# Replacements in a nanobody against a VapC toxin

A lysine projects from a helix in the middle of this site, offering a binder both a greasy stem and a charged tip. The target is a VapC family toxin from a type II toxin-antitoxin system of Mucilaginibacter, and the binder is a 123-residue nanobody. Every structure and outcome here comes from prediction, and none from measurement.

Target sequence: MQLLIDTQAILWFQASDDRLSKTAKQLIEDPANQCYISMASLWEMAIKVALKKLDIEIGYENFYSYLIGKQFEILDITPYHLSKLTSMPHHHGDPFDRLIISQAISENLTIISADQHFKAYPASVVW

Starting nanobody: QVQLQESGGGLVQAGGSLRLSCTASGRTIGITEMGWFRQAPGKEREFVATVYMMSRNTDYADSVKGRFTISRDNAKNTVYLQMNSLKPEDTAVYYCAASDSFLVLGIEDFDYWGQGTQVTVSS

Predicted structure:
């Protein structure tokens, strides 16, 4: 499967947090699956760290190295993704979530997320 | 959906202490921030204190720093506001608020609100 892991899920995965569902953990750990992390998630995390609202135990720079070491692909934001975003329904106001959803639709990726707001969109979501 | 229930309000003399509780129920796994706002009659609702579910940090309005302490009990989905050295100016309805947004930048990002609990500080 081609998986796009949302911001909260990847943080729970790295921390071995039990709030990550067993299904999500199994999908991420399966070597047959390709996992992607959006640059929007990295940006969102950087903002939250700068506001002191997020503690990353290993530090932000080491978190990036962790993703690369796990062979996660960083999904860049392209004008194509942004174009899709402009035509998407406005079911909720989170701009980072909406960009991640637009990337998943554009790239035909399955989103790993516990966020119920994602179910309002025409994207495949698992948890 | 998330439901919030405040408790612990009441009447207290200036210099006294009071402890507020807010318990979250429903779909709480996604809560990223919980905190307290207050509103005195005829005034706008103002920030008091907040705790972040992904950080050890807390934040306080300048008017309450050193007097109020926010804490949490994750097992009970509850946040507490310990209010010490209370002043008549602290008289307000205190509202618990929560957000399920990963990034919260202001009051408009809090989607869940309790009904409020009255705190009255007599001089």
């Amino acid at each position: 499967m081609q998986l796009l892991i949302d911001t909260q899920a990847i943080l729970w995965f790295q921390a071995s947090d039990d709030r990550l569902s067993k299904t999500a953990k199994q999908l991420i750990e399966d070597p047959a699956n390709q996992c992607y992390i959006s640059m929007a998630s990295l940006w969102e995390m950087a903002i939250k760290v700068a506001l002191k609202k997020l503690d990353i135990e290993i530090g932000y720079e080491n978190f990036y190295s962790y993703l690369i070491g796990k062979q996660f692909e960083i999904l860049d934001i392209t004008p194509y993704h942004l174009s899709k975003l402009t035509s998407m329904p406005h079911h909720h106001g989170d701009p980072f979530d909406r960009l991640i959803i637009s990337q998943a639709i554009s790239e035909n990726l399955t989103i790993i997320s516990a966020d119920q707001h994602f179910k309002a969109y025409p994207a495949s979501v698992v948890w | 959906q998330v439901q919030l229930q405040e408790s612990g309000g009441g009447l207290v003399q200036a210099g006294g202490s009071l402890r507020l509780s807010c318990t979250a129920s429903g779909r709480t796994i996604g809560i990223t921030e919980m905190g307290w706002f207050r509103q005195a009659p005829g005034k706008e609702r103002e920030f008091v204190a907040t705790v972040y579910m992904m950080s050890r940090n807390t934040d306080y309005a300048d008017s309450v720093k050193g007097r109020f302490t926010i804490s949490r009990d994750n097992a009970k989905n509850t946040v507490y506001l310990q209010m010490n050295s209370l002043k008549p100016e602290d008289t307000a309805v205190y509202y618990c608020a929560a957000s399920d947004s990963f990034l919260v930048l202001g009051i408009e990002d809090f989607d869940y609100w309790g009904q409020g609990t009255q705190v009255t500080v007599s001089s």

Numbering is sequential along each chain, with no antibody scheme, making that lysine the target's K48. Each trial alters the nanobody and is compared with the baseline, the best design so far.

## Trial 1: L103→I

In CDR3, L103 rests against the target's I47, K48 and F96. Can its isomer stand in for it?

The design ranks far worse, and no reliable placement on the target emerges. Isoleucine branches closer to the backbone, which may not suit this hydrophobic patch.

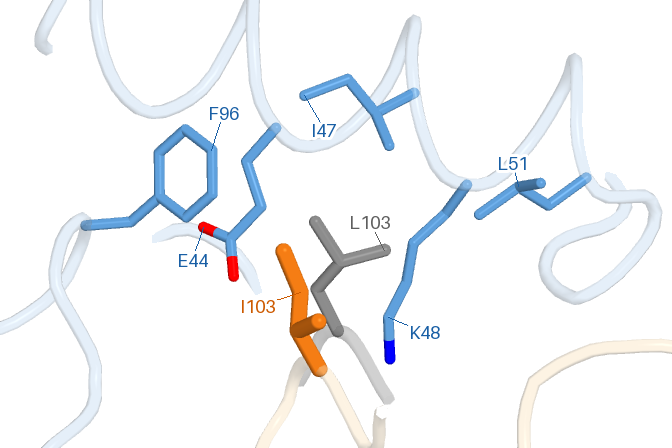
L103→I near the target's I47, K48 and F96, with the old side chain gray, the new one orange and target residues blue. Dashes in these pictures mark polar contacts in a single prediction; some don't hold up in repeat predictions, and the text doesn't count them.

## Trial 2: S101→R

S101, also in CDR3, only grazes the target's D94. What does arginine do here?

Computed binding goes up, and R101 enters the baseline. It lies against D94 without forming a salt bridge, so its longer reach may be what helps.

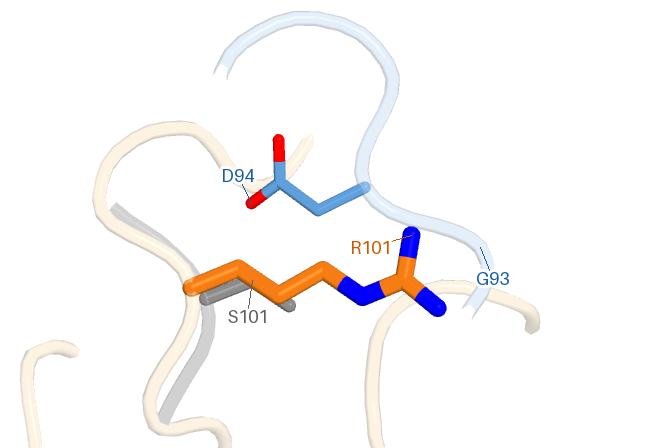
S101→R beside the target's G93 and D94.

## Trial 3: M54→T

M54 in CDR2 touches the target's Q8, L11 and L54, and its backbone hydrogen-bonds to that of the target's D55. How does threonine compare?

The modelled interface deteriorates sharply. T54 loses these contacts and just brushes the target's R19, although the nanobody's F102 picks up the target's Q8. A short, polar side chain probably cannot reach across the leucines.

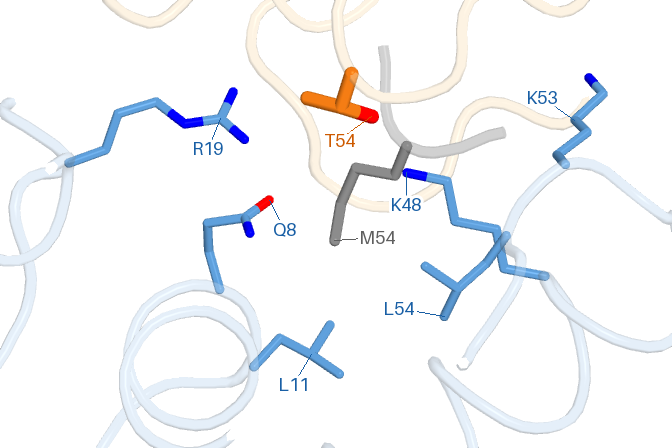
M54→T with the target's Q8, L11, R19 and L54.

## Trial 4: F102→L

F102 in CDR3 nestles among the target's T7, L11, E44, M45 and K48, with a backbone hydrogen bond to K48. What happens with leucine?

This replacement is predicted to weaken binding greatly, and the nanobody's position becomes uncertain. The pocket likely needs the bulk and flat face of the ring.

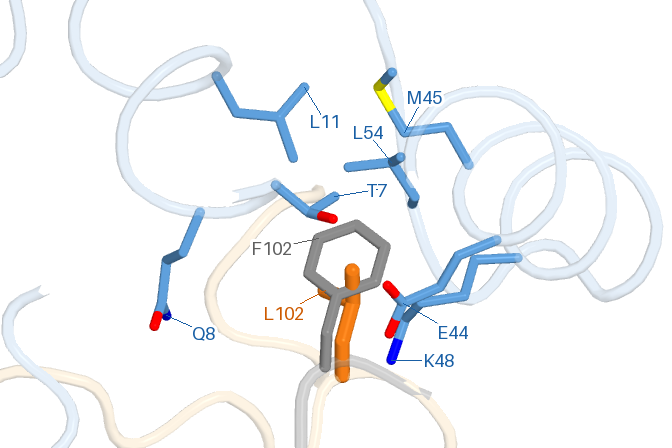
F102→L among the target's T7, L11, E44, M45 and K48.

## Trial 5: R101→M

The nanobody's R101 leans on the target's D94. Does switching to uncharged methionine matter?

The design ranks about the same, so the baseline keeps arginine. M101 touches D94 too, suggesting that length matters more than charge.

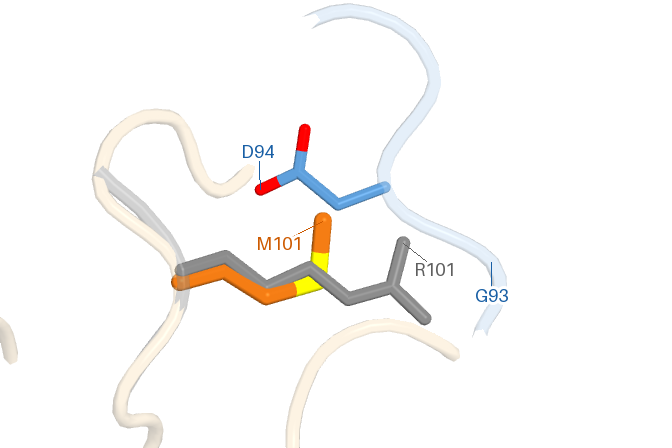
R101→M next to the target's G93 and D94.

## Trial 6: L103→I

L103 still meets the target's I47, K48 and F96. How does isoleucine fare with R101 in the same loop?

Computed binding again drops steeply, with no dependable docking arrangement. The apparent shape mismatch persists.

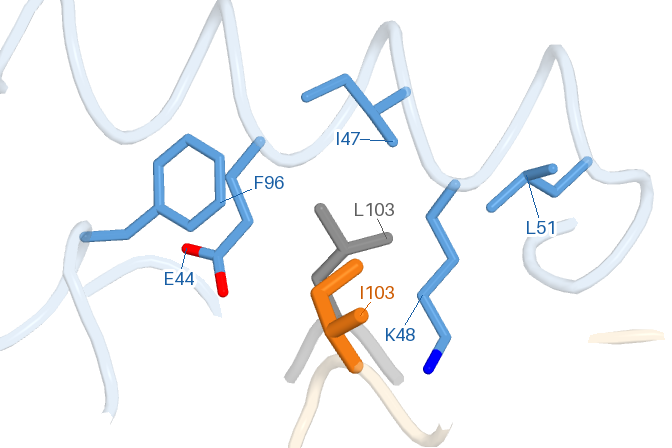
L103→I facing the target's I47, K48 and F96.

## Trial 7: R27→Y

R27 in CDR1 contacts the target's Q116 and, in the current baseline, hydrogen-bonds to the backbone of the target's A114. What is the effect of tyrosine?

The modelled interface improves, and Y27 is carried forward. It makes the same contacts, so they do not explain the gain.

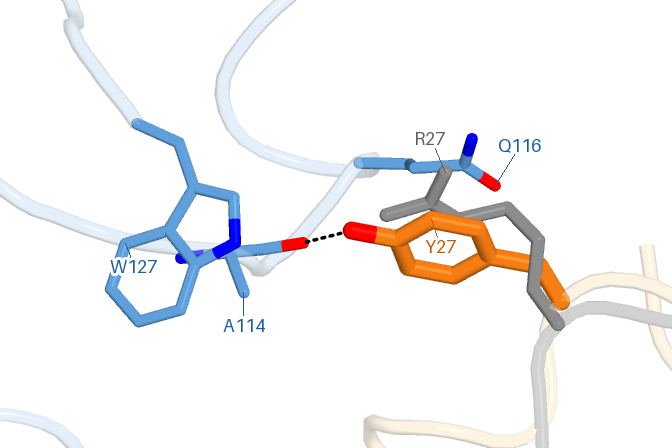
R27→Y near the target's A114, Q116 and W127.

## Trial 8: F102→L

F102 remains between the target's T7, L11, E44, M45 and K48. What does leucine do in a baseline carrying Y27?

Once more the design ranks far worse and has no trustworthy position on the target. Being hydrophobic does not seem sufficient here.

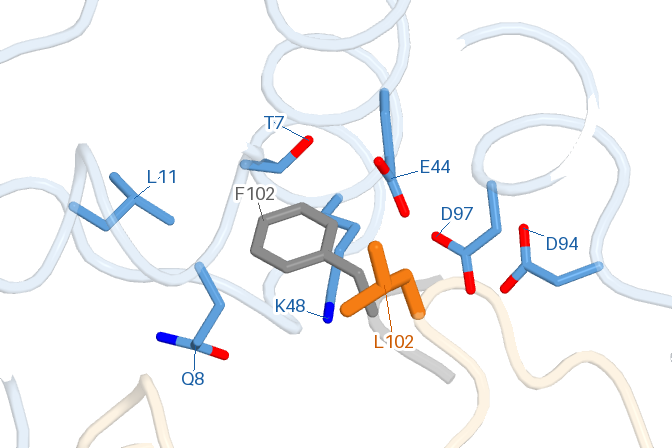
F102→L with the target's T7, L11, E44 and K48.

## Trial 9: S55→L

S55 in CDR2 hydrogen-bonds to the target's D55 and K52 backbone, while touching its K53 and L54. What follows if leucine takes over?

Computed binding goes down a long way. The new leucine touches the target's L54 and D55, but its side chain cannot hydrogen-bond. The nanobody's I29 leaves the target's W12 and R19, and its E33 loses a salt bridge to K53. New contacts from CDR3 to the target's H117 and D94 evidently do not compensate.

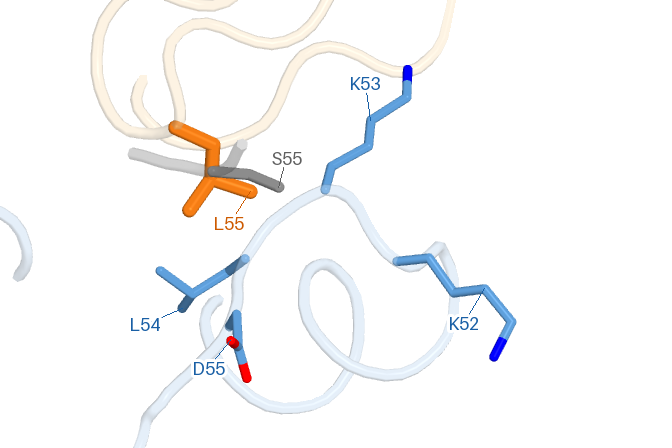
S55→L along the target's K52, K53, L54 and D55.

## Trial 10: Y52→D

Y52 in CDR2 lies against the target's K53. How does aspartate behave among these lysines?

The design ranks worse. D52 gains a salt bridge to the target's K48, but the nanobody's M54 and S55 lose hydrogen bonds to the target's backbone. The ring may help hold CDR2 in register.

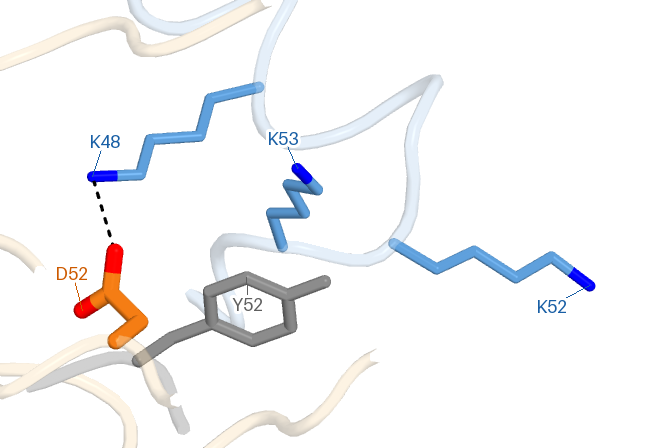
Y52→D near the target's K48, K52 and K53.

## Trial 11: S55→E

The nanobody's S55 hydrogen-bonds to the target's K52 backbone and D55. What about glutamate, another polar residue?

It is predicted to weaken binding. E55 still touches the target's K53 and L54, but those hydrogen bonds vanish, as do the same I29 and E33 contacts lost with leucine. Glutamate cannot donate as serine's hydroxyl does, which probably matters.

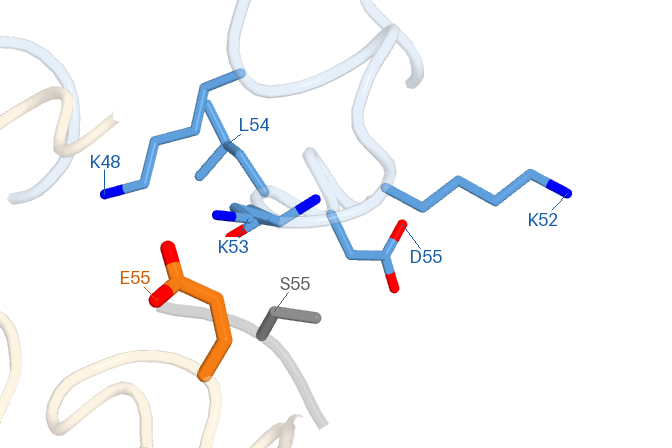
S55→E beside the target's K52, K53, L54 and D55.

## Trial 12: Y52→A

The ring of the nanobody's Y52 covers the target's K53. What does trimming it to alanine do?

The modelled interface deteriorates greatly. A52 still touches K53, yet the nanobody's S55 and R56 lose hydrogen bonds to the target's D55, and its N57 loses one to the target's K52. Again, tyrosine appears to support its neighbors.

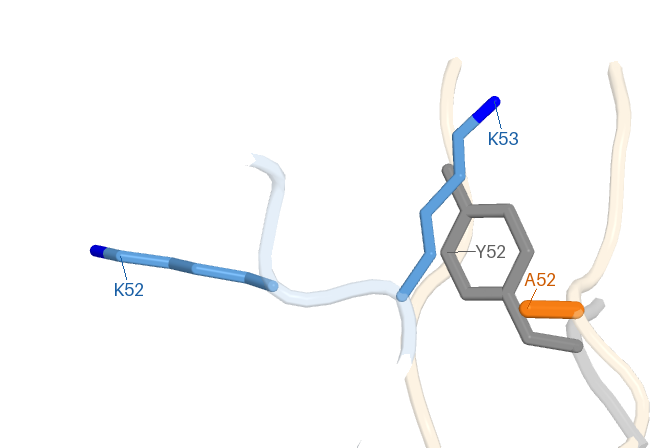
A close-up of Y52→A with the target's K52 and K53.

## Trial 13: T32→N

T32 in CDR1 makes only glancing contact with the target's Q8 and K48. Does asparagine change anything?

This replacement is predicted to strengthen binding and joins the baseline. N32 hydrogen-bonds to Q8, plausibly because its amide reaches farther than threonine's hydroxyl. The nanobody's R101 also settles against the target's D94 again.

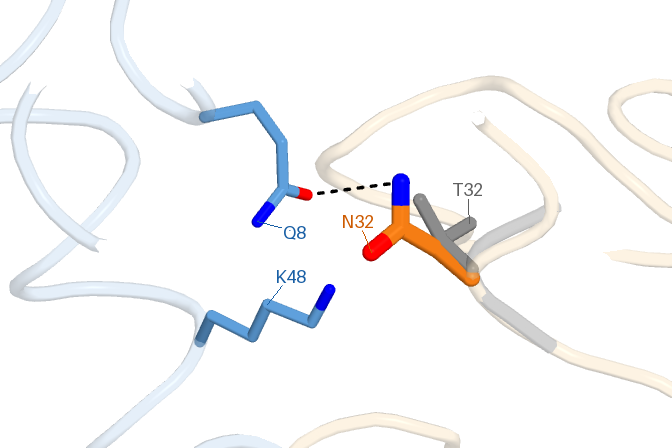
T32→N near the target's Q8 and K48.

## Trial 14: Y52→V

The nanobody's Y52 still sits on the target's K53. How does valine perform there?

Computed binding goes down. V52 keeps that contact, and the nanobody's S55 and N57 gain interactions with K53. However, its N32 and M54 lose their hydrogen bonds to the target's Q8 and D55. A smaller side chain again seems to let CDR2 shift.

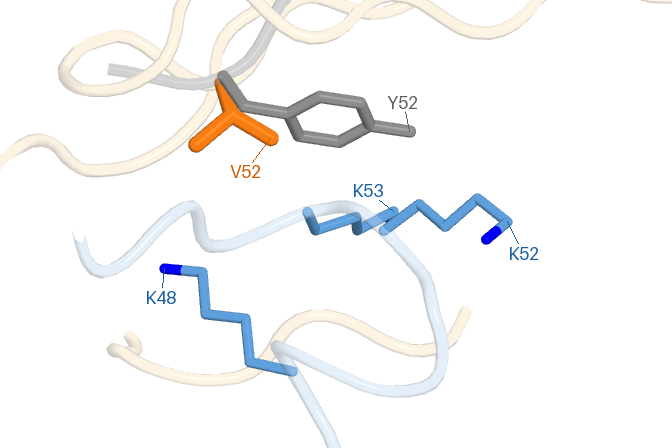
Y52→V with the target's K48, K52 and K53.

## Trial 15: S55→T

The nanobody's S55 bonds to the target's K52 backbone and D55. What happens with threonine, which keeps a hydroxyl and adds a methyl?

The design ranks far worse. T55 touches the target's L54 and D55 without serine's hydrogen bonds, and the nanobody's I29, N32 and M54 lose contacts as well. There may be no room for anything larger than serine.

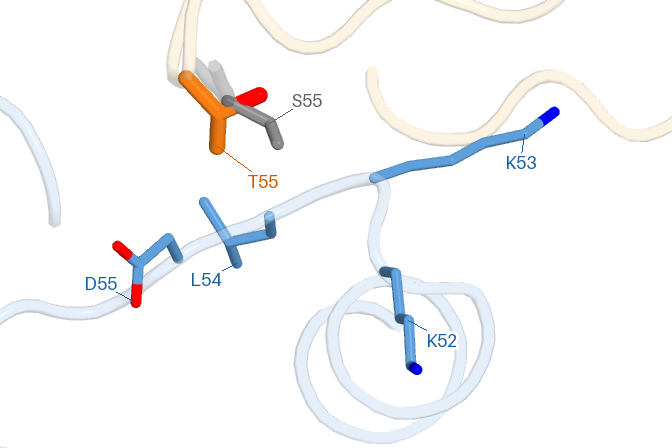
S55→T against the target's K52, K53, L54 and D55.

## The resulting design

The best design combines S101→R, R27→Y and T32→N. It ranks far better than the start, and its interface is predicted with confidence.

Final nanobody: QVQLQESGGGLVQAGGSLRLSCTASGYTIGINEMGWFRQAPGKEREFVATVYMMSRNTDYADSVKGRFTISRDNAKNTVYLQMNSLKPEDTAVYYCAASDRFLVLGIEDFDYWGQGTQVTVSS

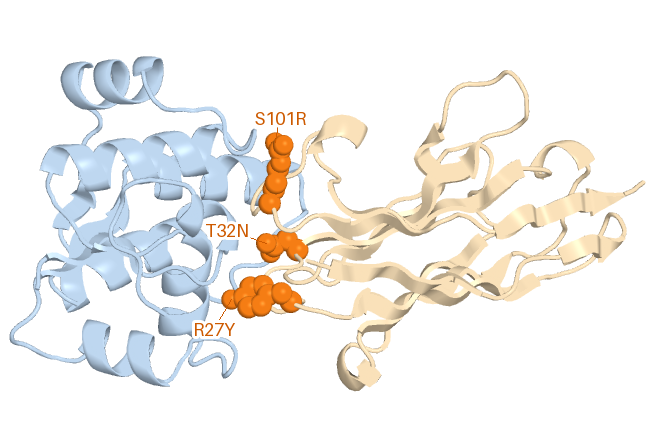
The whole final complex, with the target pale blue, the nanobody pale orange and side chains that differ from the start as orange spheres.

## What this target wants

In CDR3, the predictions favor phenylalanine at 102 for the pocket between the target's L11, M45 and K48, and leucine at 103 against its I47 and F96. A long side chain at 101, charged or not, suits the target's D94.

In CDR2, they favor tyrosine at 52 over the target's K53, a long hydrophobic methionine at 54 against its leucines, and a small serine at 55 bonding to its K52–D55 loop. In CDR1, they prefer tyrosine at 27 beside the target's A114 and Q116, and asparagine at 32 paired with its Q8.

The predictions argue against shrinking the nanobody's residues 52, 54 or 102, enlarging 55, or moving the branch at 103. Even conservative replacements can be costly, and a new salt bridge need not repay lost hydrogen bonds along the target's loop.